Biochemist: How does a nanobody grip a surface that mixes arginines and glutamates with prolines, aromatic rings and a chain end? That is the problem at this site on the addiction module toxin RelE, from Bacteria candidate phyla.

The target is: MAKFREVFEHPEFKRDKKQLTKRFRTLEDDLDNLINYSIYSYHKCNIDNKGIFRIPGLGFENPPVYKVRKFACKALKGKGAQTGLRLIYAYLKDEDRIELVEIYFKEKQSTECDKGRIKRRYFESV

The starting nanobody is: QVQLVESGGGLVQAGGSLRLSCGASGTIFRIFNMGWYRQASGKQRELVASINLYGNTKYADSVKGRFTISRDNAKNTVYLQMNSLKPEDTAVYYCKARADGDTDYVYYWGQGTQVTVSS

Folding the sequences together gives this model.
Amino acid sequence: MAKFREVFEHPEFKRDKKQLTKRFRTLEDDLDNLINYSIYSYHKCNIDNKGIFRIPGLGFENPPVYKVRKFACKALKGKGAQTGLRLIYAYLKDEDRIELVEIYFKEKQSTECDKGRIKRRYFESV
Amino acid sequence: QVQLVESGGGLVQAGGSLRLSCGASGTIFRIFNMGWYRQASGKQRELVASINLYGNTKYADSVKGRFTISRDNAKNTVYLQMNSLKPEDTAVYYCKARADGDTDYVYYWGQGTQVTVSS
């Protein structure tokens, strides 16, 4: 049984994933595991591992947008970089659809998600 | 490749109503954001209204309360209901769409439909 009715990748996310997979070769498998276990548990089972946070202050309420901070990457065993991966996604509850917005590696403490990308998709005019 | 076809323009008296339609055809890519721009003679093209798949709409201040945008996702069609029309609404109205491409967004314009409001 599928965990979500649809998992949709935004065009810009596909670009992110392609680039990061060159660096983190298990990324696609790790992402699938994150979606099917951590994200599923959060939205469907009310189990909060303290790794998923709603992003405030975007100017719109539908859809809610989340950041995942606990993103494990098996390809980096022993390197310590597994804690640097971040995923941004929206969950459309009525459609049971996950929309993957951005994936990035936190190169510096100051590295943050691209809120402009989020607003262009969900808020701004055509 | 997506093609946008507008219809529903014409001549109408002030205070009247028109309904514009814009149908999208061609590629199977999802069109997630659609809207209307207008260009009066000698002026720059301006946003009138837009609507996306998530229920978020935007309107120009000059048309709020008079115009209503809606869409039929199954038909990839957007509508603009224009009520209480004024001579100032006279313009060519263009449909615009933003679709998902492979790794970036792709934008399309229609060829336009004339709306003329007489007093």

Structural biologist: Every structure and binding outcome here is a computed prediction, with nothing measured experimentally. Numbering is sequential along each chain, without an antibody scheme. Mutations are always in the nanobody, and the parent is the best design so far.

Biochemist: In CDR3, Tyr105 rests against the target's Pro11 and Glu12. Does the p.Tyr105Gln variant bind more tightly than the parent?

Structural biologist: No, it is predicted to bind far less tightly, and no reliable bound arrangement emerges. Glutamine probably cannot replace the broad surface that an aromatic ring offers to proline.

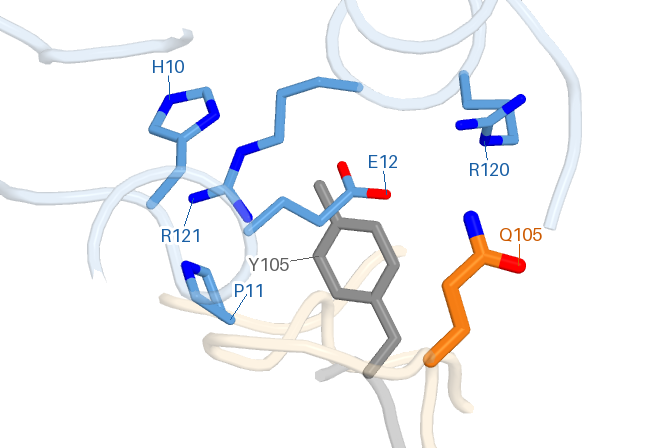
The p.Tyr105Gln variant laid onto the parent's pose, with the old side chain gray, the new one orange, and target His10, Pro11, Glu12, Arg120 and Arg121 blue. The close-ups each come from a single predicted structure, whose polar contacts are dashed; the discussion ignores those that don't recur across predictions.

Biochemist: Tyr107, also in CDR3, has no lasting contact with RelE. True or false: p.Tyr107Glu changes binding very little.

Structural biologist: False; predicted binding deteriorates sharply, and the nanobody's placement becomes uncertain. The contacts don't explain this, though the ring may support the loop's shape.

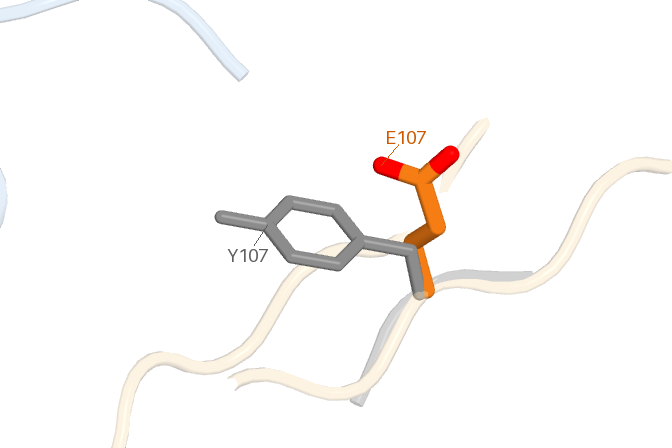
The p.Tyr107Glu variant on the parent's pose, with no target residue near enough to draw.

Biochemist: Asp102 in CDR3 only grazes target Pro11 and Lys14. Is p.Asp102Arg likely to hurt the interaction?

Structural biologist: Yes, it likely hurts badly, leaving no convincing complex. Reversing the charge near that lysine may turn attraction into repulsion.

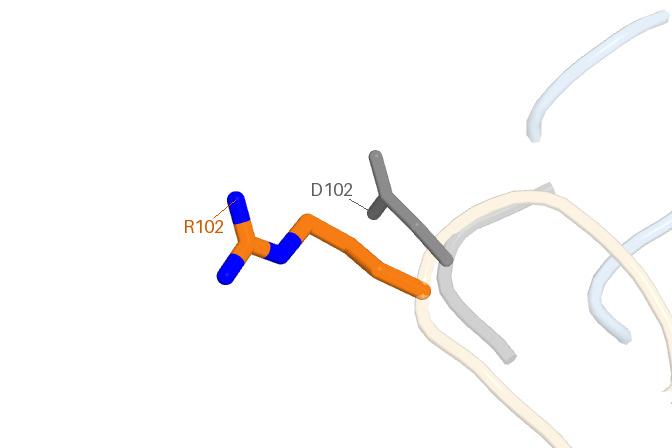
The p.Asp102Arg variant on the parent's pose, with no target residue close enough to show.

Biochemist: Asp104 in CDR3 sits near another negative charge, the target's Glu12. Does p.Asp104Phe give tighter binding?

Structural biologist: No, modelled binding is much weaker, with no trustworthy pose. Removing the like charge is not sufficient, perhaps because a bulky hydrophobic ring suits this polar spot poorly.

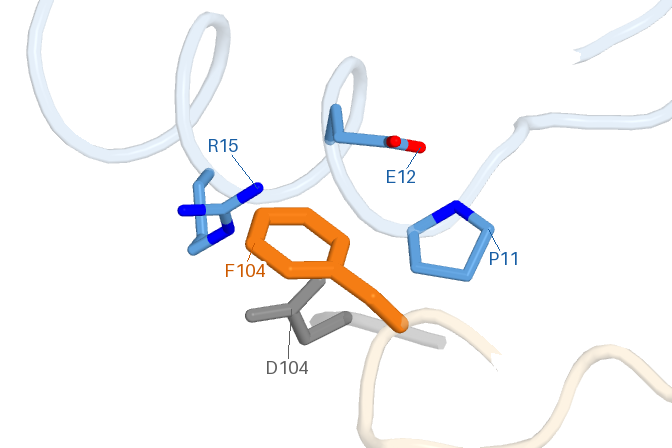
The p.Asp104Phe mutation with target Pro11, Glu12 and Arg15.

Biochemist: Asn33 in CDR1 lies against the target's terminal Val126. True or false: p.Asn33Tyr makes little difference.

Structural biologist: False; computed binding falls steeply, and the complex is poorly defined. Tyrosine may crowd the space where the target's tail lies.

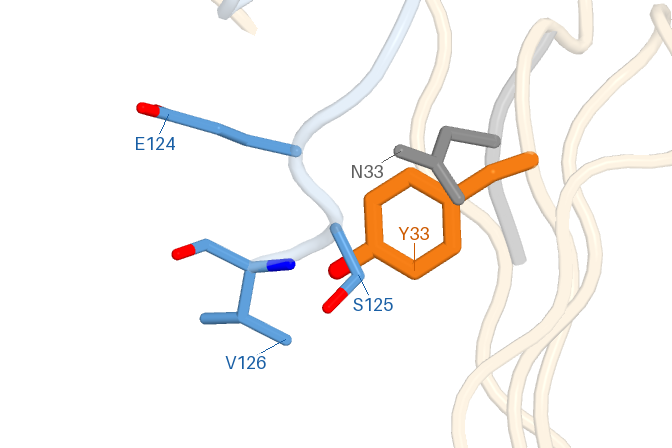
The p.Asn33Tyr mutation with target Glu124, Ser125 and Val126.

Biochemist: Leu53 in CDR2 makes no consistent target contact. Would p.Leu53Asp hurt?

Structural biologist: No, it is predicted to help, and this variant becomes the parent. Asp53 makes no consistent contact either, although the nanobody's framework Tyr37 now rests against target Val126. A negative charge might complement the site's arginines from a distance, but direct contacts don't establish the cause.

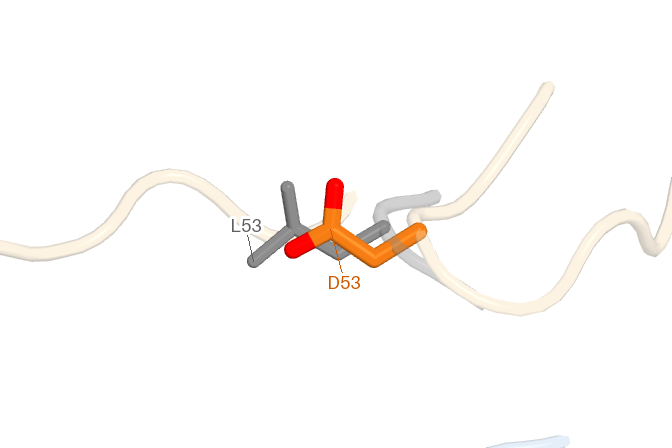
The p.Leu53Asp mutation, with no target residue near enough to draw.

Biochemist: In this parent, Tyr105 lies against target Pro11 and Arg121, while Ala99 in CDR3 has no regular partner on RelE. Does p.Ala99Ser with p.Tyr105Gln tighten binding?

Structural biologist: No, predicted binding is far weaker, without a dependable pose. Losing the tyrosine could account for that, given its earlier result, but this pair doesn't isolate the serine's effect.

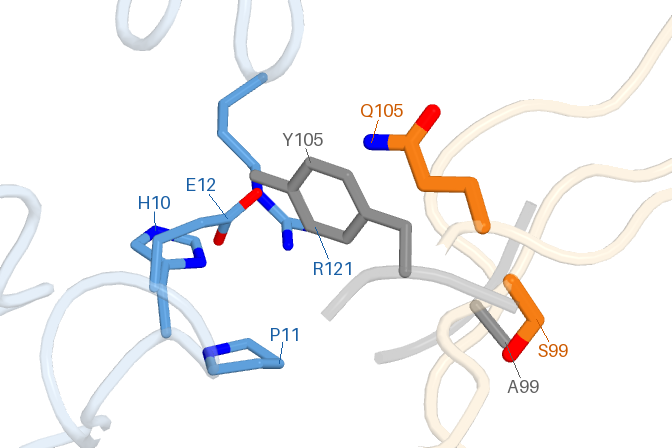
The p.Ala99Ser and p.Tyr105Gln mutations with target His10, Pro11, Glu12 and Arg121.

Biochemist: Take p.Tyr105Gln with p.Tyr107Glu, replacing the ring on target Pro11 and Arg121 and the ring without a steady contact. True or false: binding hardly changes.

Structural biologist: False; it deteriorates greatly in the prediction, and no clear docking remains. Each mutation is unfavorable alone in the starting design, so both may contribute.

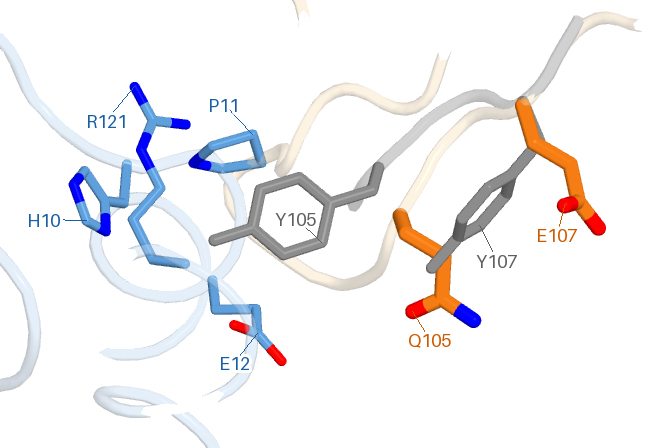
The p.Tyr105Gln and p.Tyr107Glu variant on the parent's pose, with target His10, Pro11, Glu12 and Arg121.

Biochemist: Tyr107 still has no stable contact with the target. Is p.Tyr107Glu alone likely to hurt now that Asp53 is present?

Structural biologist: Yes, the expected loss is large, and the pose is again unreliable. The cause is presumably indirect, whether it is the missing ring or the added charge.

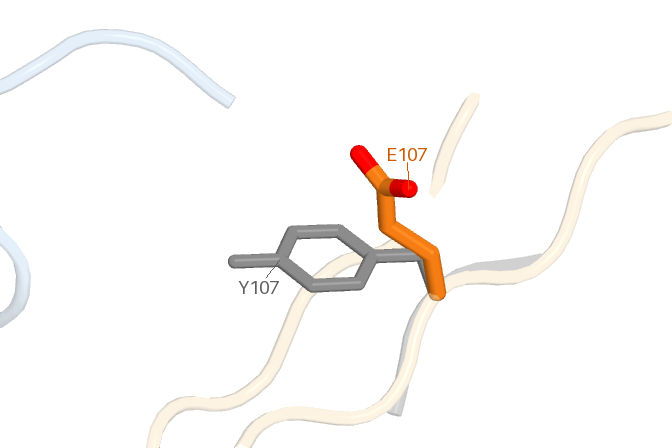
The p.Tyr107Glu variant overlaid on the parent's pose, with no target residue within drawing range.

Biochemist: Now p.Asp104Gln, replacing the acid near target Glu12, accompanies p.Tyr107Glu at that noncontacting position. Does this variant bind more tightly?

Structural biologist: No, far less tightly by prediction, with no credible complex. The mutation at 107 may dominate, hiding whatever Gln104 does.

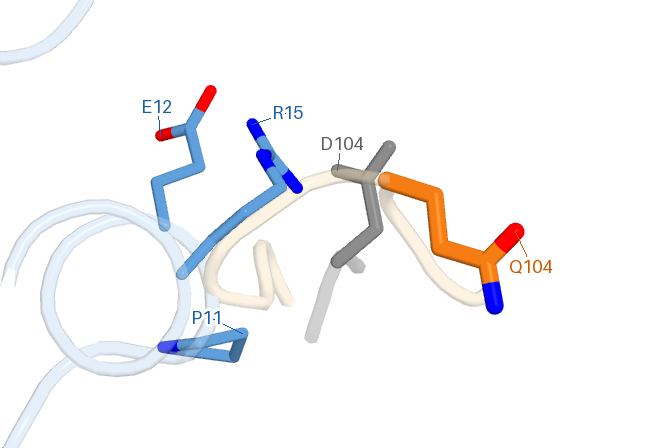
The p.Asp104Gln mutation on the parent's pose, with target Pro11, Glu12 and Arg15.

Biochemist: True or false: in this parent, where Tyr105 meets target Pro11 and Arg121, p.Tyr105Gln alone changes little.

Structural biologist: False; predicted binding deteriorates. Gln105 only brushes Arg121, and the nanobody's Tyr54 loses its hydrogen bond to that arginine. This suggests that the ring at 105 helps position Arg121 for CDR2.

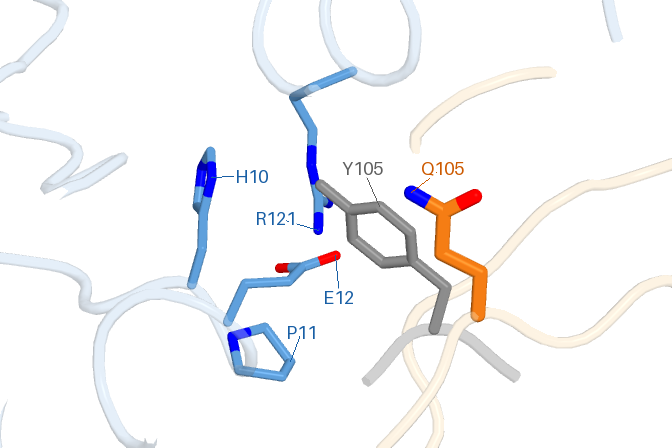
The p.Tyr105Gln mutation with target His10, Pro11, Glu12 and Arg121.

Biochemist: Asn33 now hydrogen-bonds to the backbone of target Glu124 and touches Val126, while Tyr105 covers target Pro11 and Arg121. Would p.Asn33Phe with p.Tyr105Val hurt?

Structural biologist: Yes, it likely hurts a great deal. Phe33 leans on target Glu124, and Val105 scarcely reaches target Glu12 and Arg121. The nanobody's Arg98 gains a salt bridge to Glu124, but its Tyr37 loses a hydrogen bond to the Val126 backbone, and its Leu47 and Ser50 lose their packing against target Ser125. The tail seems to be displaced, though neither mutation can be blamed alone.

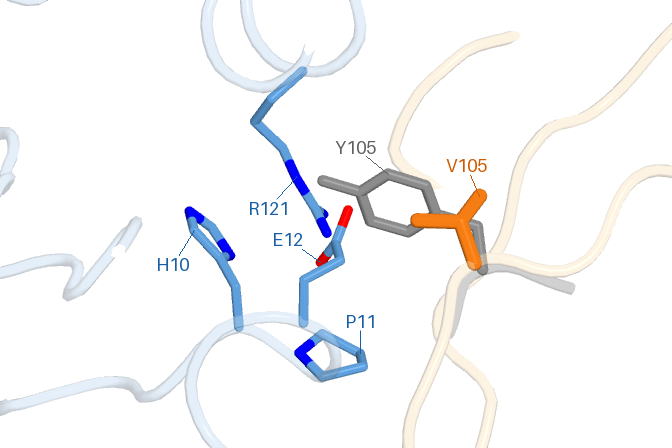
The p.Tyr105Val mutation with target His10, Pro11, Glu12 and Arg121.

Biochemist: Phe32 in CDR1 presses against target Arg121, and Asn56 in CDR2 skims target Tyr122 and Phe123. Does p.Phe32Tyr with p.Asn56Glu bind more tightly?

Structural biologist: No, computed binding is much weaker, and the docking is uncertain. The added hydroxyl or the longer, charged side chain might fit poorly, but their effects can't be separated.

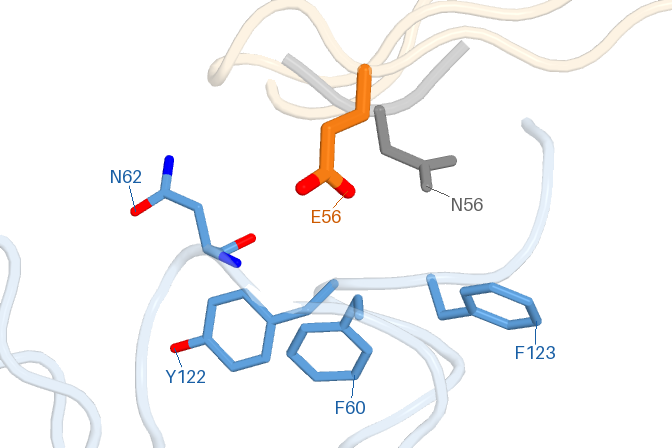
The p.Asn56Glu mutation on the parent's pose, with target Phe60, Asn62, Tyr122 and Phe123.

Biochemist: Ala99 still lacks a regular contact, and Asp104 remains near target Glu12. True or false: p.Ala99Ser with p.Asp104Gln changes binding very little.

Structural biologist: False; predicted binding improves, and both mutations join Asp53 in the new parent. Ser99 has no persistent target contact, while Gln104 lightly touches target Pro11 and Arg15. Glutamine may relieve repulsion while staying polar, unlike phenylalanine, but serine could also contribute through the loop's shape.

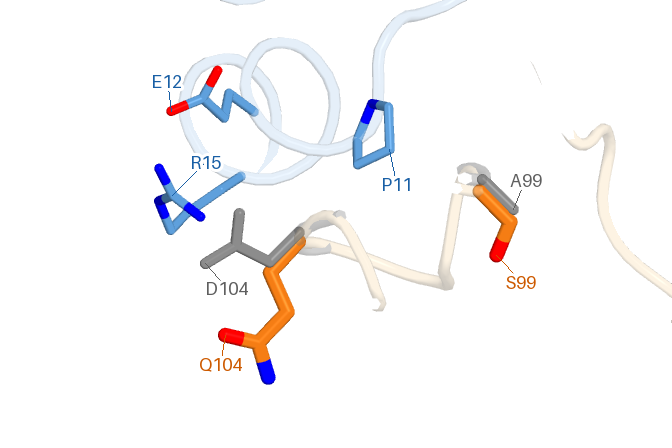
The p.Ala99Ser and p.Asp104Gln mutations with target Pro11, Glu12 and Arg15.

Biochemist: Tyr105 now hydrogen-bonds to target Arg121 as well as lying against it and Pro11, and Tyr107 still has no steady partner. Is p.Tyr105Gln with p.Tyr107Glu likely to hurt here?

Structural biologist: Yes, a severe loss is expected, with no settled pose. The altered loop apparently doesn't compensate for replacing both rings.

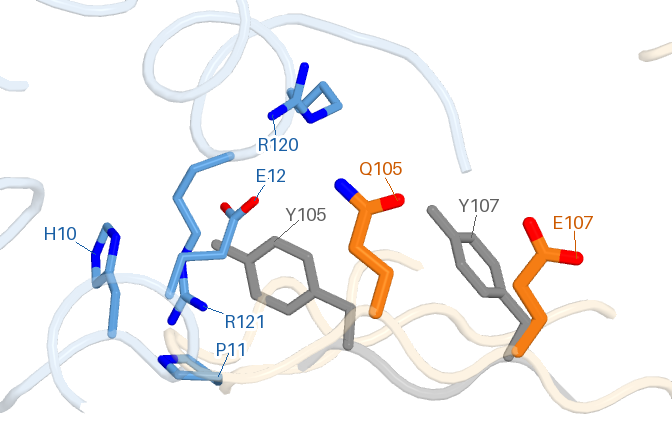
The p.Tyr105Gln and p.Tyr107Glu variant on the parent's pose, with target His10, Pro11, Glu12, Arg120 and Arg121.

Biochemist: And p.Tyr105Gln alone, replacing the ring that makes those same contacts? Does it bind more tightly than this parent?

Structural biologist: No, it is modelled to bind far less tightly and cannot be placed with confidence. Glutamine can form hydrogen bonds, so the missing feature is probably tyrosine's reach and flat surface.

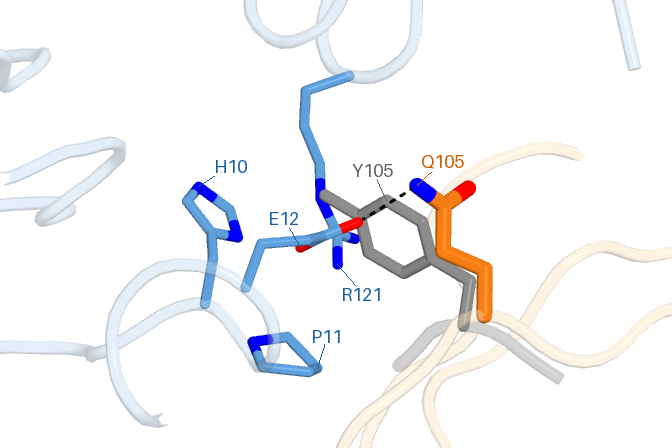
The p.Tyr105Gln mutation with target His10, Pro11, Glu12, Arg120 and Arg121.

Biochemist: Which design comes out best overall?

Structural biologist: The one carrying p.Leu53Asp, p.Ala99Ser and p.Asp104Gln. It is predicted to bind far better than the starting nanobody, with moderate confidence in its interface.

Its sequence is: QVQLVESGGGLVQAGGSLRLSCGASGTIFRIFNMGWYRQASGKQRELVASINDYGNTKYADSVKGRFTISRDNAKNTVYLQMNSLKPEDTAVYYCKARSDGDTQYVYYWGQGTQVTVSS

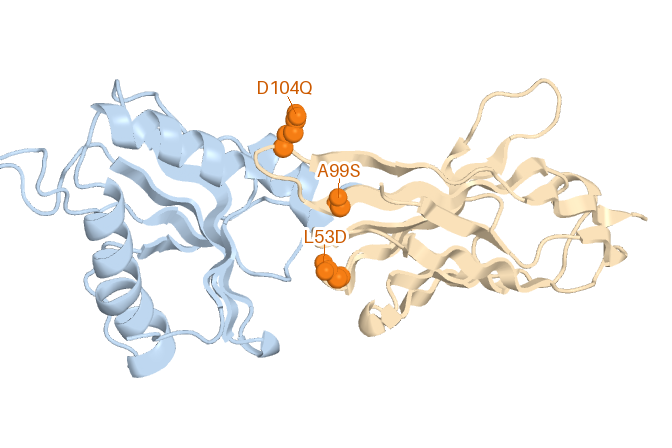
The whole final complex, with the target pale blue, the nanobody pale orange, and side chains that differ from the start as orange spheres.

Biochemist: So what does this target want from a binder?

Structural biologist: The predictions favor surrounding the target's Arg121 with aromatic rings and a negative charge. The nanobody's Phe32, Tyr54 and Tyr105 lie against it, both tyrosines hydrogen-bond to it, and Asp100 supplies a salt bridge. Asp100 and Tyr105 also cover target Pro11, while Tyr54 reaches target Pro63, Leu92, Glu99 and Tyr122.

They also favor side chains that hydrogen-bond to the backbone of the target's tail, from Tyr122 to Val126, as the nanobody's Asn33, Tyr37, Ser50, Asn52 and Lys58 do. The gains come outside these main contacts, from aspartate at binder position 53 and from serine at 99 together with neutral, polar glutamine at 104.

They disfavor glutamine in place of Tyr105, bulky rings at 33 or 104, arginine at 102, and Tyr32 paired with Glu56. Glutamate at 107 is also best avoided: a position with no steady contact can still matter greatly to predicted binding.